# Reading a nanobody interface, substitution by substitution

A phenylalanine on a β-strand marks this site on the target, arsenate reductase from Piscirickettsiaceae, with helices and loops supplying the rest. The binder is a nanobody. All structures and outcomes here are computational predictions, and none comes from an assay.

Target: MTVRLYGLSNCDQVRKARKWLEAESIAFEFVDFRKPAFTPESVQNWLTQARRDQIVNPASKAWKHLSETEQSDLMASDDQTFGQTLHAQPTLIKRPVLETDHSLIFRFNAEAYTGAFAK

Starting binder: QVQLQESGGGLVQAGGSLRLSCAASGNIPPNYDMGWYRQAPGKEREFVAGIFPYRGTKYADSVKGRFTISRDNAKNTVYLQMNSLKPEDTAVYYCAVINLVDPEVAVFRKYWGQGTQVTVSS

Predicted structure:
């Protein structure tokens, strides 16, 4: 089973998610948003399951810095443009993102993580 | 529990067509998302096409214009019409149902079928 955890290592929720996975002895690849393994296509793959409003963190400074028009344009953009924008500004993304063969989860939540690895 | 049964795979010459079917049964929520994925030997499983009740359809760039996803809600069946097939389309094709488990946390769960082999010879 492939397990990927996306995020920035200096984020508290990302640290909590890594600690949870390690305590549960779950092998995973950490995909740092600032490293080449994270691509605009990574975001496009999330869009096969999630809506744009489920991916974007409205509490982030990056989002609040956008004008109302820029926010609306981002939400109406095509998948390629949306992916490029979030790749360029990954602090827009609800962090961390857990991706497995069976689950996609935005932000750390211990109950949701337990469900993702339940048999 | 959701149960998925794929059919319609086989051997076809390049340029040919196949139609895959995926029948869903069990405790299926109304207005669920369904999709097709594929996995070639030695590669990761990749998205091919999806059908979403409130978001329409989506296609991978590699199949746009050649593949068409459709749904028969009365039969809980999703179809993938594959035209102008190429050797690089050779893969095991998997049907998936995508369930939004918790909208506030944005938790998504996929349930997979067993797969059907598609082989495209040149």
């Amino acid at each position: 089973m492939t397990v990927r955890l996306y995020g920035l290592s200096n984020c508290d929720q990302v640290r909590k998610a890594r600690k949870w996975l390690e305590a549960e002895s779950i092998a995973f690849e950490f995909v740092d948003f600032r490293k080449p393994a994270f691509t605009p296509e990574s975001v496009q793959n999330w869009l096969t399951q999630a809506r744009r409003d489920q991916i974007v963190n409205p509490a982030s400074k990056a989002w609040k810095h956008l004008s109302e028009t820029e926010q609306s344009d981002l939400m109406a953009s095509d998948d390629q443009t949306f992916g490029q924008t979030l790749h360029a500004q990954p602090t827009l993304i609800k962090r961390p993102v857990l991706e497995t063969d069976h689950s996609l989860i935005f932000r750390f939540n211990a109950e949701a993580y337990t469900g993702a690895f339940a048999k | 529990q959701v149960q998925l049964q794929e059919s319609g795979g086989g051997l076809v010459q390049a340029g040919g067509s196949l139609r895959l079917s995926c029948a869903a049964s069990g405790n299926i929520p109304p207005n669920y998302d369904m999709g097709w994925y594929r996995q070639a030997p030695g590669k990761e499983r990749e998205f091919v096409a999806g059908i979403f009740p409130y978001r329409g359809t989506k296609y991978a760039d590699s199949v746009k214009g050649r593949f068409t996803i459709s749904r028969d809600n009365a039969k809980n069946t999703v179809y993938l019409q594959m035209n102008s097939l190429k050797p690089e389309d050779t893969a095991v094709y998997y049907c998936a149902v995508i369930n939004l488990v918790d909208p506030e946390v944005a938790v998504f769960r996929k349930y997979w079928g067993q797969g059907t082999q598609v082989t495209v010879s040149s």

Numbering is sequential along each chain, not an antibody scheme. Residues belong to the binder unless marked as the target's, and each trial modifies the best design so far.

## Trial 1: I98H

I98, in the CDR3 loop, rests against target Q49. Does I98H weaken binding?

Prediction: Yes, binding goes down. Histidine still touches target Q49, so the contacts leave the loss unexplained. An aliphatic side chain may fit better than a polar ring.

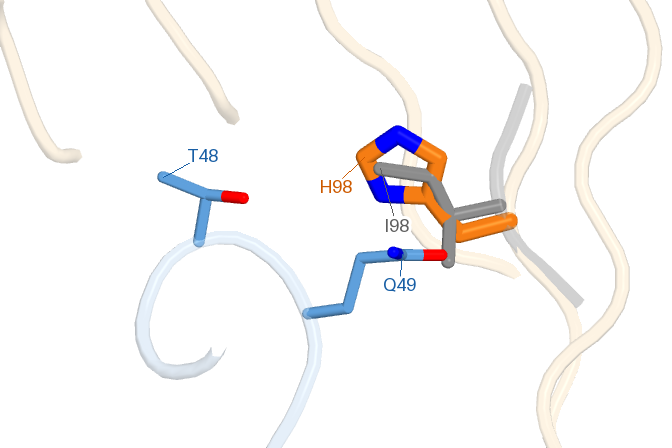
I98H beside target T48 and Q49, with the old side chain gray, the new one orange and target residues blue. Here and below, any dashes link polar atoms that lie close in one sampled model; the text follows the consensus of the predictions, so the two can differ.

## Trial 2: A106W

A106 in CDR3 touches target F106, and their backbones hydrogen-bond. Does A106W make a better binder?

Prediction: No, a far worse one. No reliable binding pose emerges. The bulky indole may be hard to accommodate in this particular design.

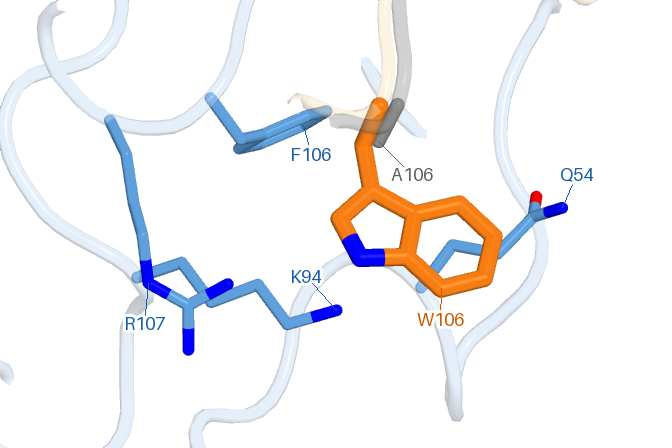
A106W with target Q54, K94, F106 and R107.

## Trial 3: F108Y and R109K

In CDR3, F108 nestles among target Q49, A50, Q54, L104 and F106, pairing backbones with target L104. R109 touches target H102 and hydrogen-bonds to target S103. Do F108Y and R109K reduce the binder's hold?

Prediction: Yes, greatly. The complex cannot be modelled with confidence, and the added hydroxyl cannot be judged apart from the lost guanidinium.

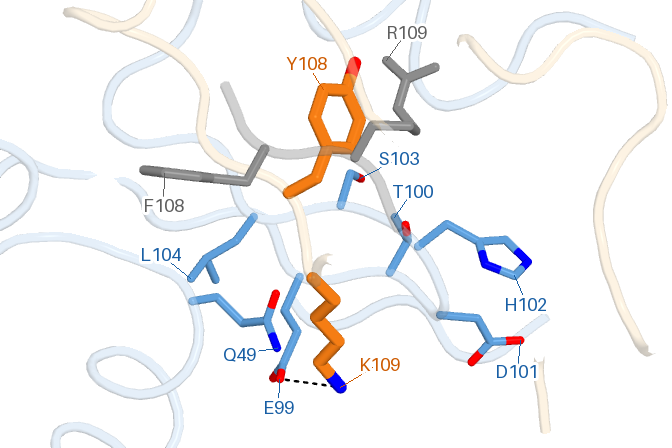
F108Y and R109K near target Q49, H102, S103 and L104.

## Trial 4: F52Y and R55K

In CDR2, F52 lies against target T48, and R55 against target R51. Is the variant with F52Y and R55K worse at binding?

Prediction: Yes, much worse. Both substitutions are conservative, yet the binder finds no convincing position. Either or both could be responsible.

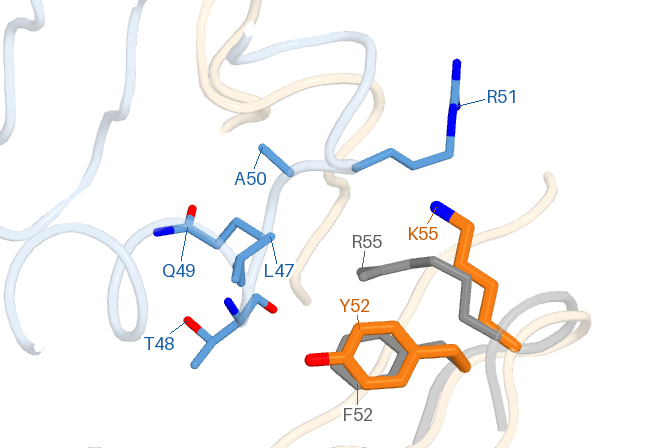
F52Y and R55K laid onto the earlier design's pose, near target T48 and R51.

## Trial 5: Y54D

Y54 in CDR2 has no lasting contact with the target. Is the Y54D variant predicted to bind more strongly?

Prediction: Yes, it appears to. D54 forms a salt bridge with target R51. R55 now sits close to that same positive charge, and the carboxylate probably offsets their repulsion. Y54D is carried forward.

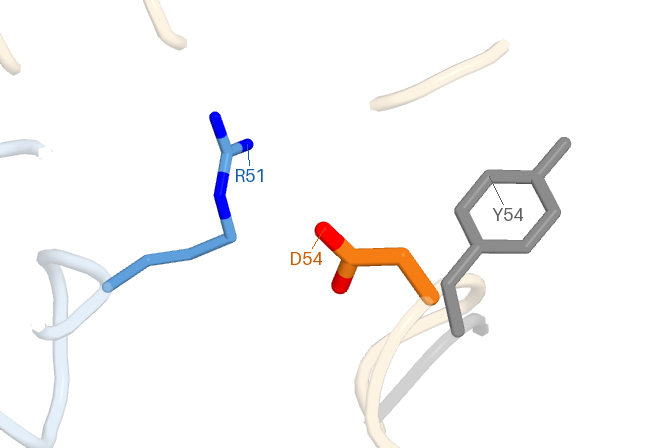
Y54D with target R51.

## Trial 6: K58R

K58 in CDR2 makes a salt bridge with target D79, close to positively charged target R52. Does K58R tighten the grip?

Prediction: Seemingly not; the grip loosens. Arginine keeps both relationships, while R55 no longer crowds the charge of target R51. Nothing in these contacts clearly accounts for the decline.

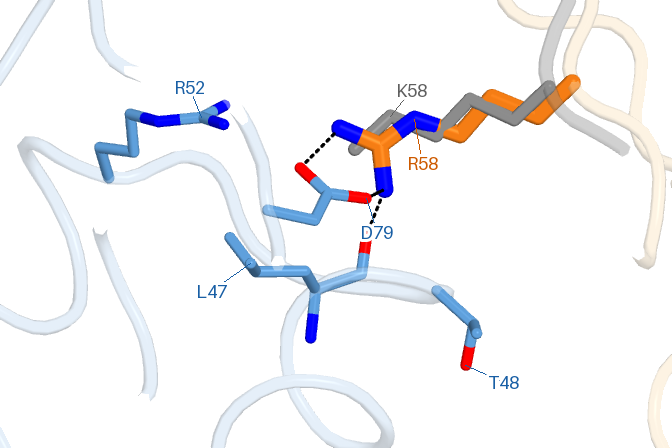
K58R with target L47, T48, R52 and D79.

## Trial 7: A106W and V107F

A106 pairs with target F106, and its CDR3 neighbor V107 touches target I105 and A112. Does binding go down with A106W and V107F?

Prediction: No, it stays about level. W106 keeps the backbone bond and adds target Q54 and K94, while F107 extends to target G115 and A116. R109 loses its packing against target H102. Tryptophan can evidently fit, though whether V107F or the inherited D54 permits it is unclear. Neither substitution is kept.

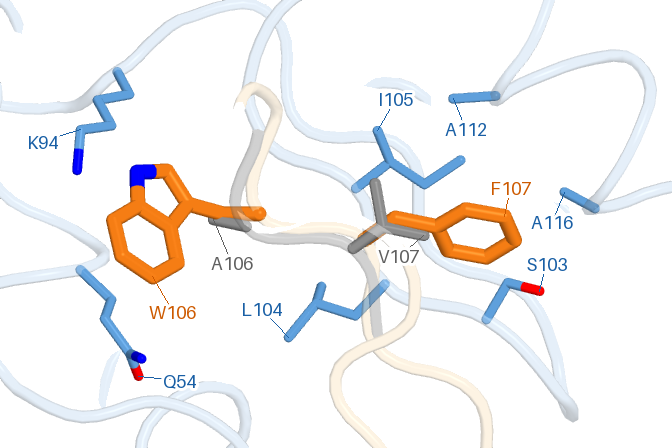
A106W and V107F near target Q54, K94, I105, A112 and A116.

## Trial 8: F52Y

The ring of F52 leans on target T48. Does F52Y alone improve the binder?

Prediction: Yes, it does. Y52 retains the packing and hydrogen-bonds to the backbone of target T48, which likely outweighs a backbone bond lost between K110 and target H102. This casts suspicion on R55K in trial 4, although that variant also lacked D54. F52Y is carried forward.

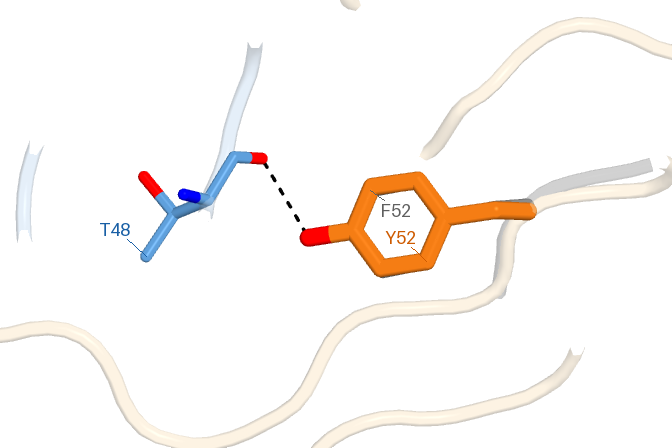
F52Y with target T48.

## Trial 9: A106L

A106 offers target F106 a methyl group and a backbone hydrogen bond. Does A106L reduce the hold?

Prediction: No, the hold is essentially unaffected. Leucine preserves both interactions and also reaches target Q54 and K94. Their polar side chains may offer little reward for extra hydrophobic surface. Alanine stays.

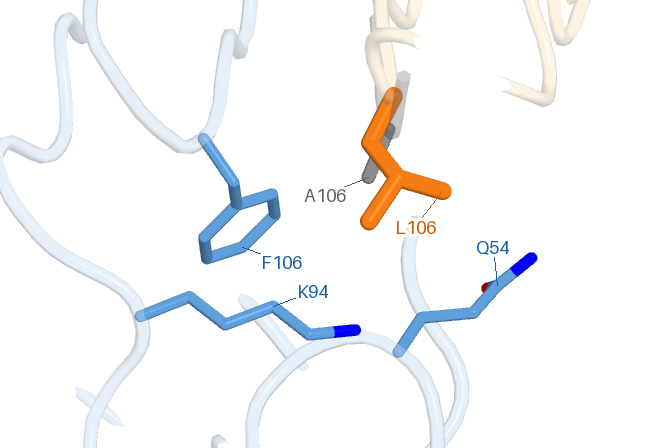
A106L with target Q54, K94 and F106.

## Trial 10: Y52H

Y52 lies against target T48 and bonds to its backbone. Is Y52H worse at binding than the best design so far?

Prediction: Yes, far worse. H52 has no stable target contact, R55 shifts relative to target R51, and R109 loses its bond to target S103. Histidine is probably too short to replace tyrosine's hydroxyl and too small to pack like a six-membered ring.

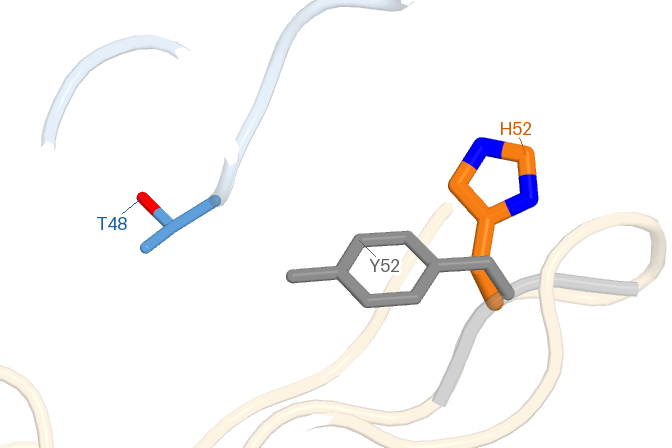
Y52H with target T48.

## Trial 11: R109G

R109 lies along target H102 and hydrogen-bonds to target S103. Is the R109G variant predicted to bind more strongly?

Prediction: No, it appears to bind much more weakly. Glycine only grazes target H102. Removing the side chain sacrifices packing and hydrogen bonding, and may also loosen CDR3 where it follows the target strand.

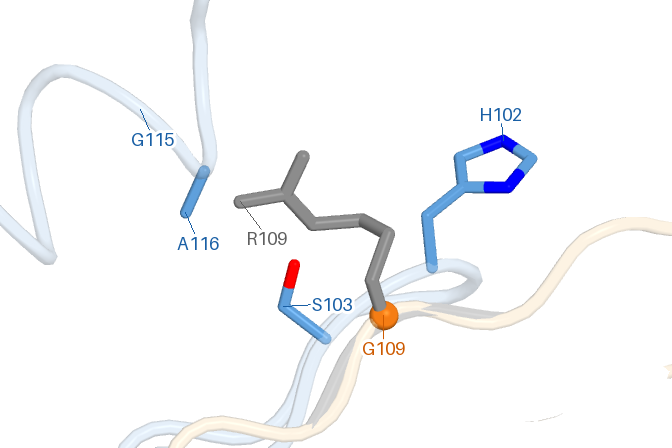
R109G with target H102, S103, G115 and A116.

## Trial 12: R55D and A106L

R55 packs against target R51 despite their matching charges, and A106 pairs with target F106. Do R55D and A106L give a tighter grip?

Prediction: Seemingly not; the grip loosens sharply. L106 makes the same contacts as in trial 9, but D55 disengages from the target. Y52 stops packing against target T48, and R109 loses its bond to target S103. New bonds from K58 to the target L47 backbone and from K110 to target H102 do not compensate.

Since A106L alone is neutral, R55D is the likely cause. Arginine's packing seems worth more than relief from charge repulsion.

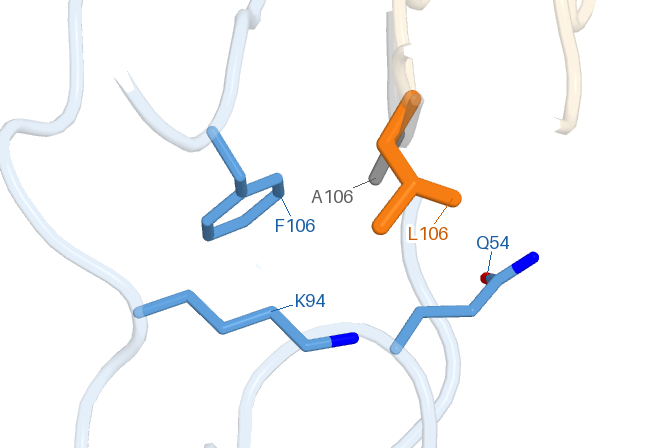
A106L with target Q54, K94 and F106.

## Trial 13: F108Y and K110R

F108 sits among target Q49, A50, Q54, L104 and F106. K110, also in CDR3, touches target Q49 and pairs backbones with target H102. Does binding go down with F108Y and K110R?

Prediction: No, it goes up instead. With the old contacts intact, Y108 hydrogen-bonds to the backbone of target R51. R110 bonds to the backbone of target D101 and bonds further with target H102. Elsewhere, K58 bonds to the target L47 backbone, while L100 and the P103 backbone engage target Q54.

Both substitutions are carried forward and share the credit, plausibly for adding hydrogen bonds without sacrificing packing. R109K becomes the likelier problem in trial 3, although the backgrounds differ.

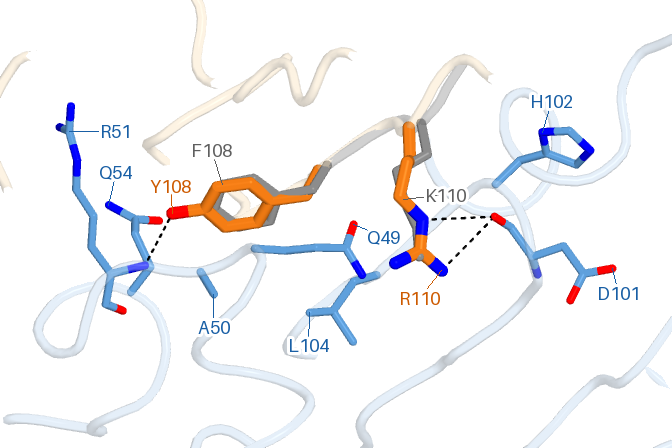
F108Y and K110R near target Q49, R51, Q54, D101, H102 and L104.

## Trial 14: I98V

I98 still rests on target Q49. Does I98V make a better binder?

Prediction: No, it is much the same. Valine maintains that contact, though L100 slips off target Q54. A smaller branched aliphatic side chain seems sufficient, unlike histidine. Isoleucine stays.

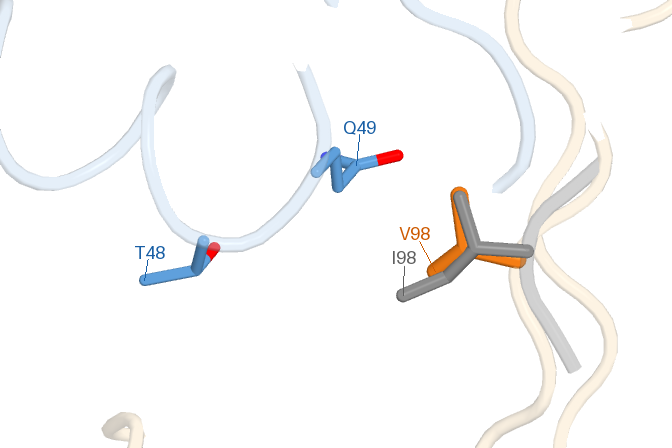
I98V with target T48 and Q49.

## Trial 15: P103G and Y108K

The backbone of P103, in CDR3, bonds to target Q54. Y108 packs between the target's helical region and strand, bonding to the backbones of target R51 and L104. Do P103G and Y108K reduce the hold?

Prediction: Yes, drastically. No trustworthy pose remains. Glycine may relax the loop, and lysine puts a charge where a ring was packed, but their effects cannot be separated.

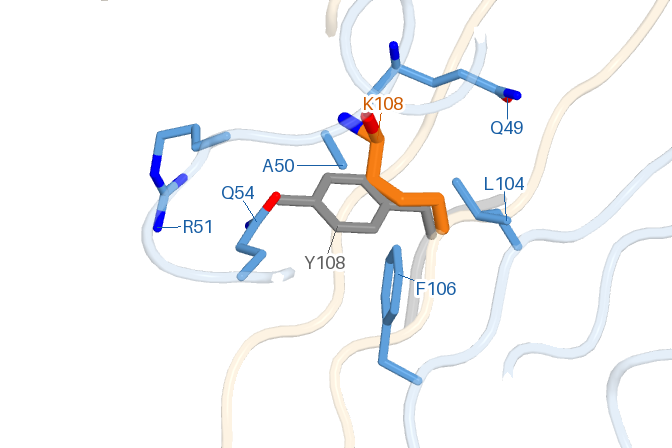
Y108K with target Q49, A50, R51, Q54, L104 and F106.

## Trial 16: R55Y and Y108F

R55 lies against target R51, whose backbone bonds to Y108. Is the variant with R55Y and Y108F worse at binding?

Prediction: Yes, it is worse. Y55 still packs against target R51, and D33 gains a salt bridge to it. F108 keeps its packing but lacks the hydroxyl's bond, and L100, P103 and A106 all lose touch with target Q54. Those losses may explain the decline, but neither substitution is isolated.

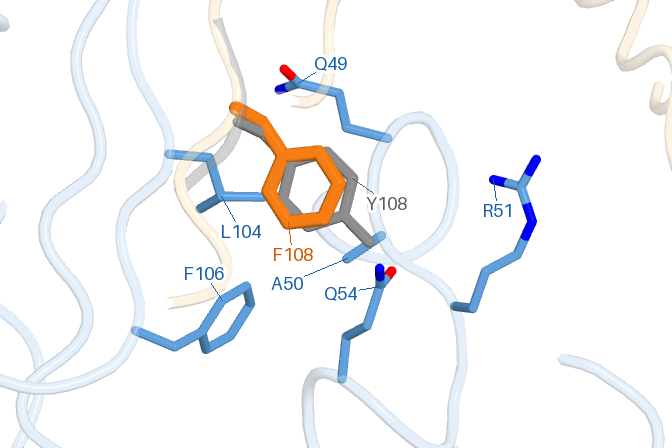
Y108F with target Q49, A50, R51, Q54, L104 and F106.

## The final design

The overall best is the design from trial 13, carrying F52Y, Y54D, F108Y and K110R. It is predicted to bind far better than the starting binder, with a confidently modelled interface.

Final binder: QVQLQESGGGLVQAGGSLRLSCAASGNIPPNYDMGWYRQAPGKEREFVAGIYPDRGTKYADSVKGRFTISRDNAKNTVYLQMNSLKPEDTAVYYCAVINLVDPEVAVYRRYWGQGTQVTVSS

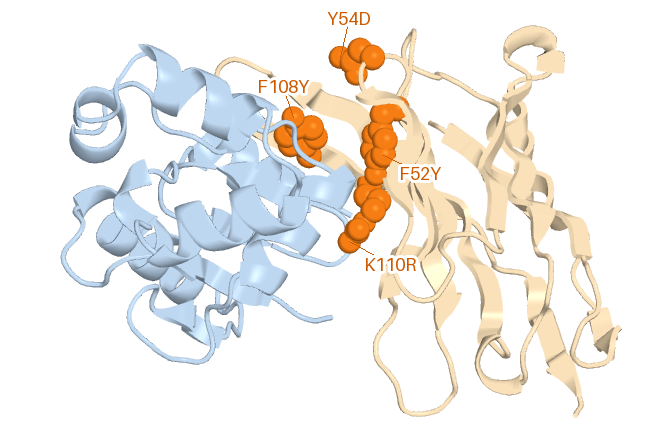
The final complex, with the target pale blue, the binder pale orange and side chains that differ from the start as orange spheres.

## What this target wants

The predictions favor a CDR3 whose backbone pairs with target F106, L104 and H102 through binder positions 106, 108 and 110. They favor an aromatic ring at 108, with tyrosine there and arginine at 110 doing best as a pair. Arginine is preferred at 109, where the final model bonds it to the backbone of target G115. Isoleucine or valine suits 98, and alanine suffices at 106.

In CDR2, they favor tyrosine at 52 against target T48, aspartate at 54 and arginine at 55 beside target R51, and lysine at 58 facing target D79. Untested framework contacts complete the interface: Y37 and F47 with target T48, E44 with target R4, and W112 with target D101.

The predictions discourage histidine at 52 or 98, arginine at 58 and glycine at 109. Replacing R55, using lysine at 109, and combining glycine at 103 with lysine at 108 also look risky, though that evidence comes from paired substitutions. Extra bulk at 106 and 107 brings no predicted gain, whereas the favored substitutions add a salt bridge or hydrogen bonds while preserving existing packing.